Antibody Fv mutations against an ABM domain-containing protein from Bacillales

Target sequence: MSQFSLFGKFTVEEENRDLLADILLEAAESMKEQEACEVYIVSVSESEADAVYVYETWRDEEAHQASLSLEVTQKLISRAKPIITGMERIQSLKTLGGKGV

Starting Fv, with the heavy chain (HC) and light chain (LC) each numbered sequentially: VH: DVQLQESGPSLVKPSQTLSLTCSVTGDSKISGPWSWIRKFPGNRLEYMGFVLLRGAAYYNPSLKSRISITRDTSKNQYYLDLNSVTTEDTATYYCANILEGYWGQGTLVTVSA VL: DIVLTQSPATLSVTPGNSVSLSCRASQSVDDDLHWYQQKSHESPRLLIKYADELESGIPSRFSGSGSGTDFTLSINSVETEDFGMYFCQQINSLPYTFGGGTKLEIK

A model of the two together, with the target as the first chain:
């Protein structure tokens, strides 16, 4: 079965990038308890001091949708909302396979 | 269940640093933010700041040059340092996880000559 | 900073009657508003989260309503254990802020 992946970008004021990265990395640690979440990667670019990127892979799109109701996701939203200045889903993807999946 | 307990001095002299410790016991996996809040005489509450498990911190701009919030994850302890205190810093100090609704019992700190 | 204005400052009530406490925000906080009770010499106790979600272990006589800028905490049939201070808190924007409180006292 193909998996569902998404690639997203959050923007913040530059002084808050480390704060957002920490929030997202704590969410990533919590995802170790979510069997439907296969990949949850938090990244920054040295050329973009105001952005944090997240790449996620879920068993299917329904599993990702269900994750939005999880307590861990609601806590992530509550913690991030006060500091984010924008968010963008760069792409939703049908993941065909590969190393690490 | 999670329990939070503040410890530290109850009396601090003006110009000194107020240093408090928050000890967290119980469920070991509750992540931050771990906050410090103070309640002044007259029941006014002020959010001071927080620290996240990985070490990033937020400070209320009203306190930014005087405040430090840090942690020691191996001890499940969170620390408040407030520099250059005045009598205006007399308050009951709480540690809390306000998103989860967990608060310590609070500790009264009096700043007096 | 978002200012939360609570009214009335003091509310005197006979046990058994119902009351409503107001919290008004200086700008929209969506539903990111909590209600706390604090009795003398105790820490704050979370009653309502996210405007209308009753916290586990809190009696059903407590309820919350509102969104945006106007919020209400309701207590149906006040009991003697309910007397004390009540605070609203917004968690929509940093720094988080608290209302000035409403004192609920016996009439």
């Amino acid at each position: 079965m193909s998996q569902f992946s998404l690639f997203g970008k959050f923007t913040v004021e530059e002084e808050n990038r480390d704060l957002l990265a920490d929030i997202l990395l704590e969410a990533a640690e919590s995802m170790k308890e979510q069997e439907a979440c296969e990949v949850y990667i938090v990244s920054v670019s040295e050329s973009e001091a105001d952005a944090v990127y997240v790449y996620e892979t879920w068993r299917d799109e329904e599993a990702h949708q269900a994750s939005l109701s999880l307590e861990v996701t609601q806590k992530l939203i509550s913690r991030a909302k006060p500091i984010i200045t924008g968010m963008e889903r760069i792409q939703s993807l049908k993941t065909l396979g590969g190393k690490g999946v | 269940d999670v329990q939070l307990q503040e410890s530290g001095p109850s009396l601090v002299k003006p110009s000194q640093t107020l240093s408090l410790t928050c000890s967290v016991t119980g469920d070991s996996k509750i992540s931050g933010p771990w906050s410090w809040i103070r309640k002044f005489p007259g029941n006014r509450l002020e959010y001071m700041g927080f620290v996240l498990l990985r070490g990033a911190a937020y400070y209320n701009p009203s306190l930014k040059s005087r405040i430090s919030i840090t942690r020691d994850t191996s001890k499940n302890q969170y620390y408040l340092d407030l520099n250059s205190v005045t009598t205006e810093d007399t308050a009951t100090y709480y540690c809390a996880n306000i998103l989860e609704g967990y608060w310590g019992q609070g500790t009264l700190v009096t700043v007096s000559a | 900073d978002i200012v939360l204005t609570q009214s009335p400052a003091t509310l005197s009530v006979t046990p058994g009657n119902s009351v409503s406490l107001s919290c008004r925000a200086s700008q929209s906080v969506d539903d990111d508003l909590h209600w706390y009770q604090q009795k003398s010499h105790e820490s704050p106790r979370l009653l309502i989260k996210y405007a209308d979600e009753l916290e586990s272990g809190i009696p059903s006589r407590f309820s919350g309503s509102g969104s945006g800028t106007d919020f209400t905490l309701s207590i149906n049939s006040v009991e003697t254990e309910d007397f004390g201070m009540y605070f609203c808190q917004q968690i929509n924007s940093l720094p988080y802020t608290f209302g000035g409180g409403t004192k609920l006292e016996i009439k």

Nothing here rests on a binding measurement; the structures and the effects of the mutations were all predicted.

1. Binding was modelled for HC R54V, and the mutation hurt it badly. In the starting sequence, this CDR-H2 arginine lay against target D22 and L25 and formed a salt bridge with D22. With valine, the complex could not be modelled reliably, so there were no new contacts to inspect. A short, neutral side chain presumably could not replace arginine's reach and charge.

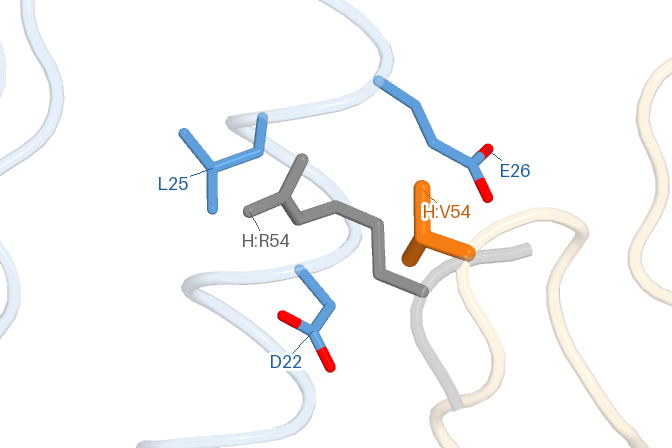
HC R54V beside target D22, L25 and E26, with the old side chain in gray, the new one in orange and target residues in blue. Each close-up shows one of several predicted models, with close polar atoms joined by dashes; the description keeps to bonds found in a majority of the models.

2. The prediction for HC R54T was severely impaired binding. Threonine is about the size of valine and offers a hydroxyl that could hydrogen bond to target D22, yet the binder again had no dependable placement. That suggested a small polar group was a poor substitute for the long, charged arginine.

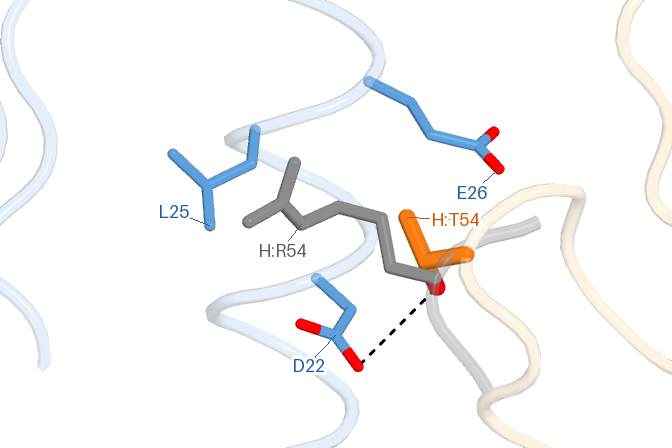
HC R54T shown with target D22, L25 and E26.

3. The computed verdict on LC S93N was essentially unchanged binding. This CDR-L3 serine only grazed target P82, and asparagine did the same. Swapping small polar residues at the rim probably had little to disturb, and the parent sequence was kept.

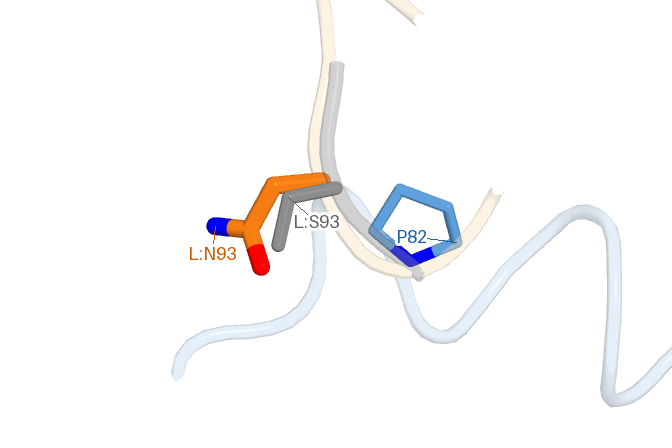
LC S93N near target P82.

4. Next came LC D30F, which was predicted to reduce binding. The CDR-L1 aspartate had formed a salt bridge with target K81, whereas phenylalanine found no lasting contact with the target. The likely cost was giving up a charge pair without gaining any packing in return, and the aspartate stayed.

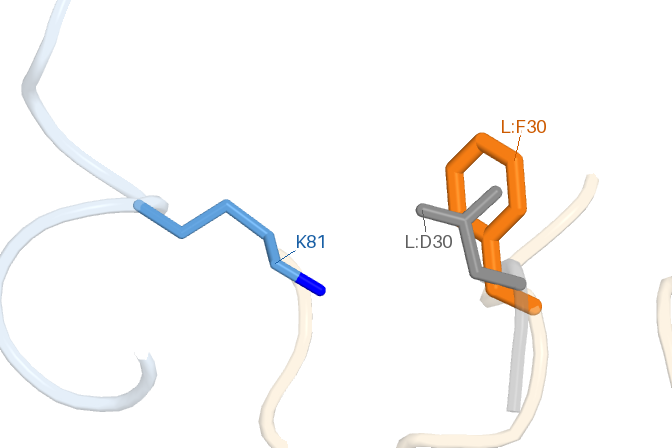
LC D30F with target K81.

5. With HC R54N, predicted affinity fell sharply. As with valine and threonine, no trustworthy model of the complex emerged. Asparagine can donate hydrogen bonds, but it too lacks the positive charge that paired with target D22 and the long side chain that reached target L25. These failures could not separate length from charge, and the starting sequence remained the parent.

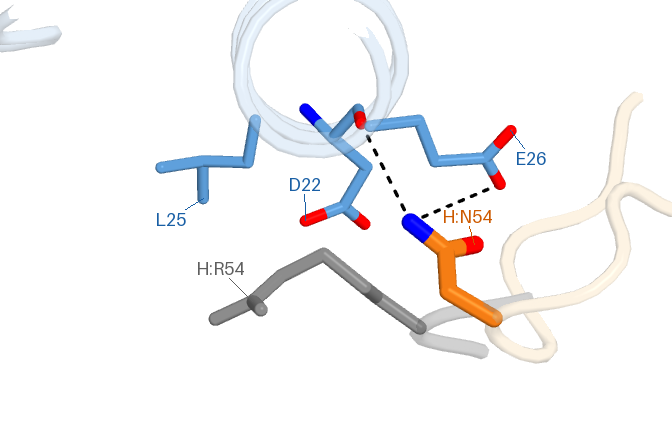
HC R54N alongside target D22, L25 and E26.

6. When HC P33S was evaluated, it helped predicted binding. The CDR-H1 proline had packed against target R79, which serine only brushed. However, the backbone of neighboring HC G32 gained a hydrogen bond to target E26. Proline restricts backbone geometry, so removing it may have let the loop settle into that bond. This design became the parent sequence.

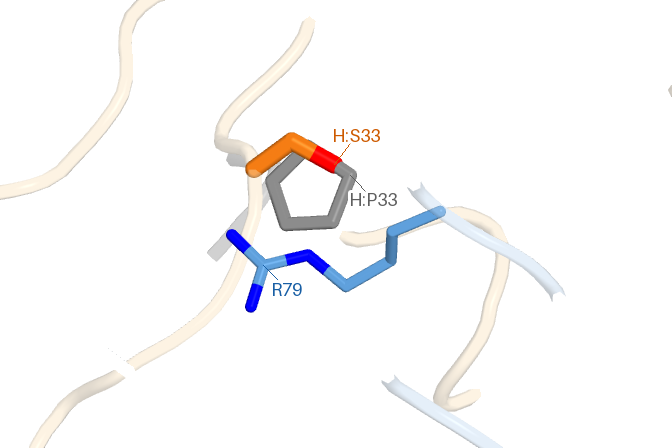
HC P33S next to target R79.

7. Modelling HC G32N gave greatly impaired binding. The glycine's backbone hydrogen bond to target E26 disappeared, and asparagine made only a glancing contact with target R79. Glycine fits tight spaces and adopts backbone angles that are costly for most residues, and either property could have been needed here. The mutation was dropped.

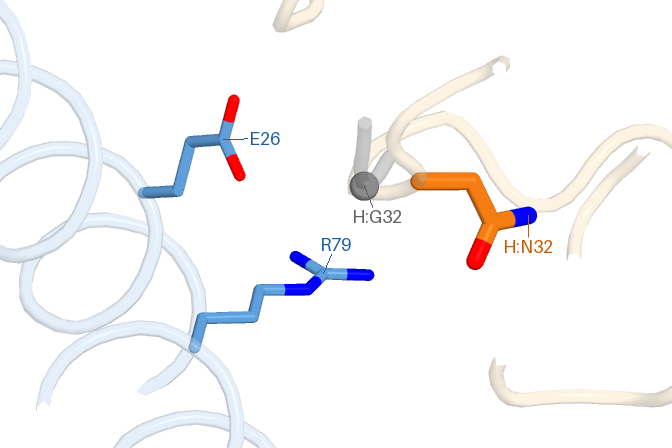
HC G32N with target E26 and R79.

8. For HC L99F, the predicted verdict was improved binding. Leucine and phenylalanine at this CDR-H3 position both packed against target S78 and R79, so the list of direct partners did not explain the gain. What changed was that HC S33 now hydrogen bonded to target R79. A differently shaped hydrophobic neighbor may have helped position that arginine. The new parent sequence carried HC P33S+L99F.

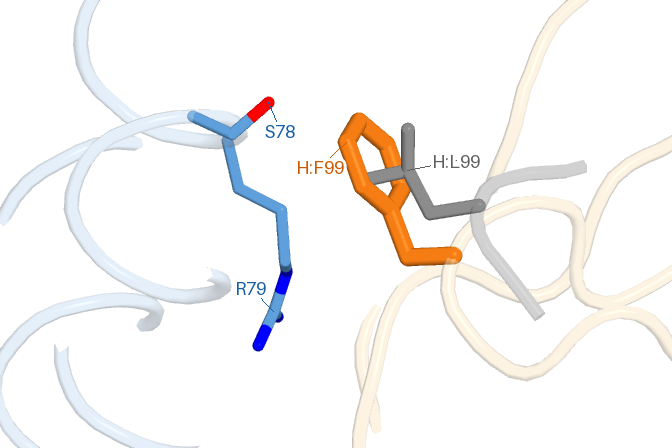
HC L99F against target S78 and R79.

9. HC G32N came up again on this parent, and the predicted call was much weaker binding. The backbone hydrogen bond to target E26 was lost again, leaving asparagine in marginal contact with target E26 and R79. HC S33 also lost its hydrogen bond to target R79, and HC E100 stopped packing against target K75. The disturbance thus appeared to spread from CDR-H1 to CDR-H3, and glycine was retained.

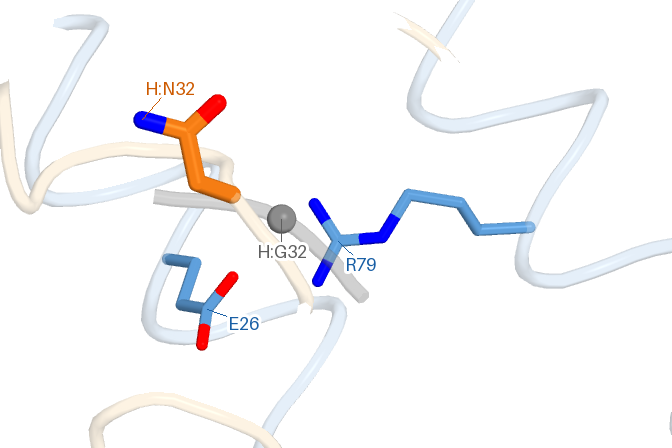
HC G32N in the HC P33S+L99F background, with target E26 and R79.

10. With HC A57W, expected affinity stayed about where it was. Despite its size, tryptophan at this CDR-H2 position only skimmed target L19, just as alanine had. Elsewhere, LC K49 gained a salt bridge with target E71, while HC L53 lost its backbone hydrogen bond to target E26 and LC Y96 came away from target P82. These shifts may have offset one another, and the mutation was not carried forward.

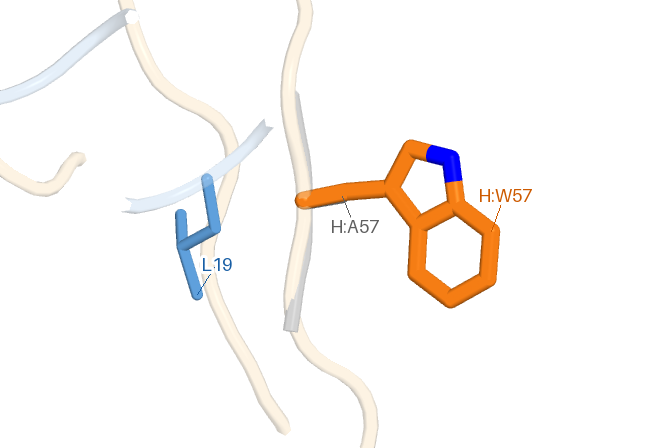
HC A57W near target L19.

11. Binding was computed for HC S33Q, which improved it. Serine had hydrogen bonded to target R79; glutamine kept that interaction and also packed against the arginine. Its longer side chain seemed to combine the packing once supplied by proline with the polarity of serine. In CDR-H2, HC L53 traded its backbone hydrogen bond to target E26 for packing on the same residue, and HC A56 gained contact with target D18. LC Y96 lost its packing on target P82. The parent sequence now had HC Q33 and HC F99.

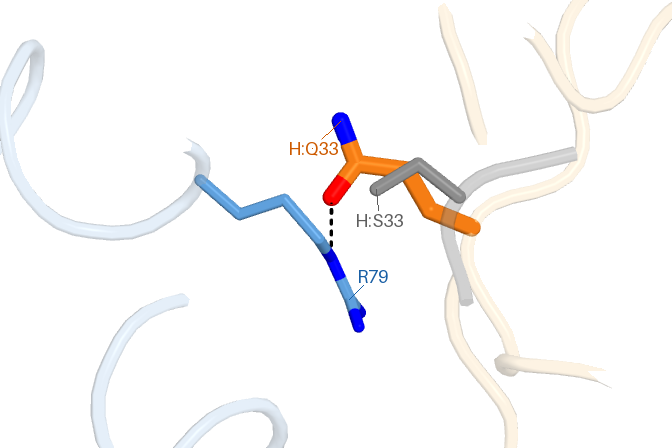
HC S33Q beside target R79.

12. The model's result for HC R54T on this parent was impaired binding, a milder setback than in design 2. Here arginine had packed against target D22 and L25 without showing a salt bridge. Threonine hydrogen bonded to and packed against target D22 but did not reach target L25. HC L53 also lost its packing on target E26, and HC A56 pulled away from target D18 and L19. Arginine's length therefore seemed to matter in its own right, perhaps by keeping CDR-H2 seated, and it was kept.

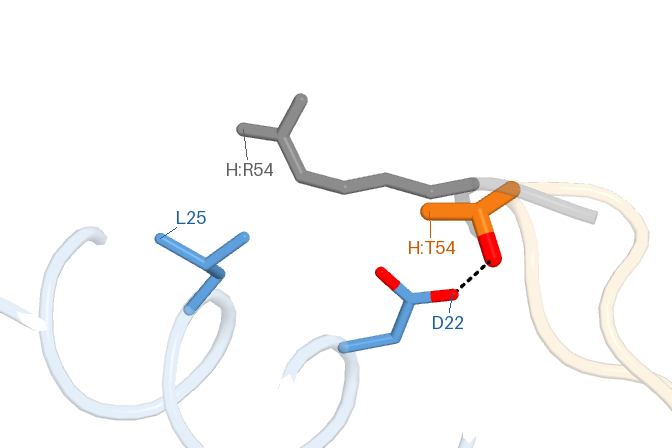
HC R54T in the HC P33Q+L99F background, with target D22 and L25.

13. The predicted verdict on HC F50L was reduced binding. The CDR-H2 phenylalanine had packed against target L19, which the smaller leucine scarcely reached. HC S31 picked up packing on target R79 and LC Y96 on target P82, but LC Y50 lost its packing on target S78, as did LC L94 on target P82. The ring probably filled a space beside target L19 that leucine could not, and the parent sequence stood.

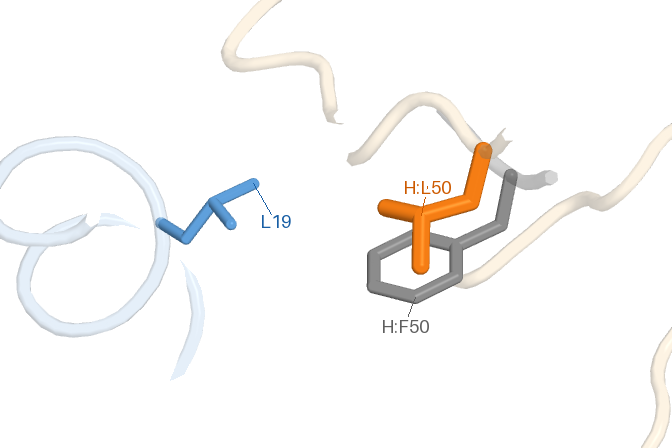
HC F50L with target L19.

14. LC K49G was examined next, and the prediction was little change in binding. This framework lysine formed a salt bridge with target E71 in the parent sequence, while glycine had no persistent target contact. The contacts alone did not explain why that cost so little, although exposed charge pairs often contribute weakly because water competes for them. The lysine stayed.

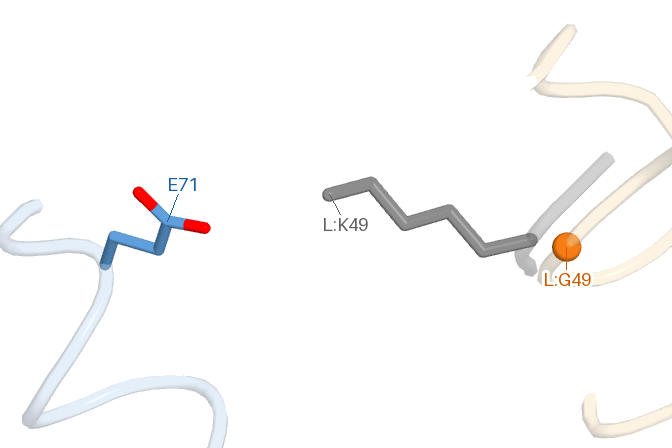
LC K49G near target E71.

15. With HC F99I, modelled affinity held roughly steady. Phenylalanine had packed against target S78 and R79, whereas isoleucine packed against target K75 and R79. An aromatic ring was apparently not required, so the gain over leucine in design 8 may have reflected shape more than size. The parent sequence was unchanged.

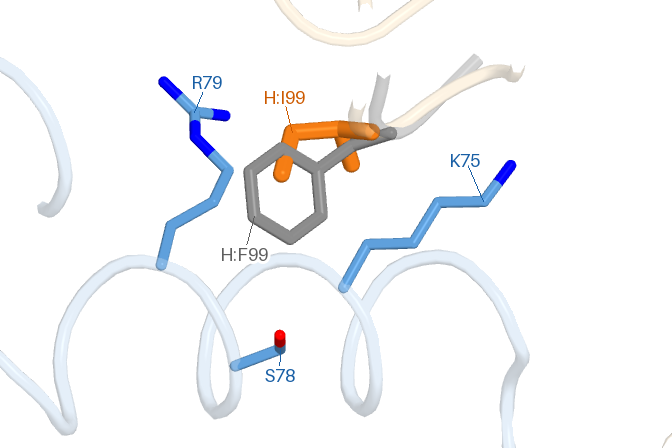
HC F99I with target K75, S78 and R79.

The best design overall was design 11, which differed from the start by HC P33Q+L99F. It was predicted to bind far better than the starting Fv, and its interface was modelled with confidence.

Final sequence: VH: DVQLQESGPSLVKPSQTLSLTCSVTGDSKISGQWSWIRKFPGNRLEYMGFVLLRGAAYYNPSLKSRISITRDTSKNQYYLDLNSVTTEDTATYYCANIFEGYWGQGTLVTVSA VL: DIVLTQSPATLSVTPGNSVSLSCRASQSVDDDLHWYQQKSHESPRLLIKYADELESGIPSRFSGSGSGTDFTLSINSVETEDFGMYFCQQINSLPYTFGGGTKLEIK

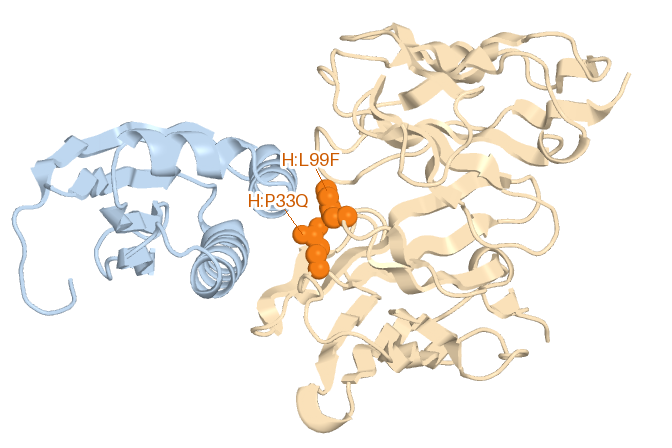
The whole final complex, with the target in pale blue, the binder in pale orange and the side chains that differ from the start as orange spheres.

The predictions favored a binder that covered the helical surface around target L19 to E26 and target K75 to P82. On the first stretch, they favored an aromatic HC F50 against target L19, a long HC R54 across target D22 and L25, and glycine at HC 32 with its backbone bonded to target E26. Hydrophobic HC L52 also packed against target L19, D22 and I23, though it was never varied.

On the second stretch, target R79 was best served by glutamine at HC 33, able both to hydrogen bond and to pack, together with hydrophobic phenylalanine or isoleucine at HC 99. Target K81 favored an acidic partner at LC D30. The untested LC D32 and HC E100 made similar charge pairs with target K81 and K75, respectively.

The mutations tried at LC 49, LC 93 and HC 57 made little predicted difference. The changes to avoid, according to the models, were short side chains at HC 54, asparagine at HC 32, leucine at HC 50 and phenylalanine in place of the charge at LC 30.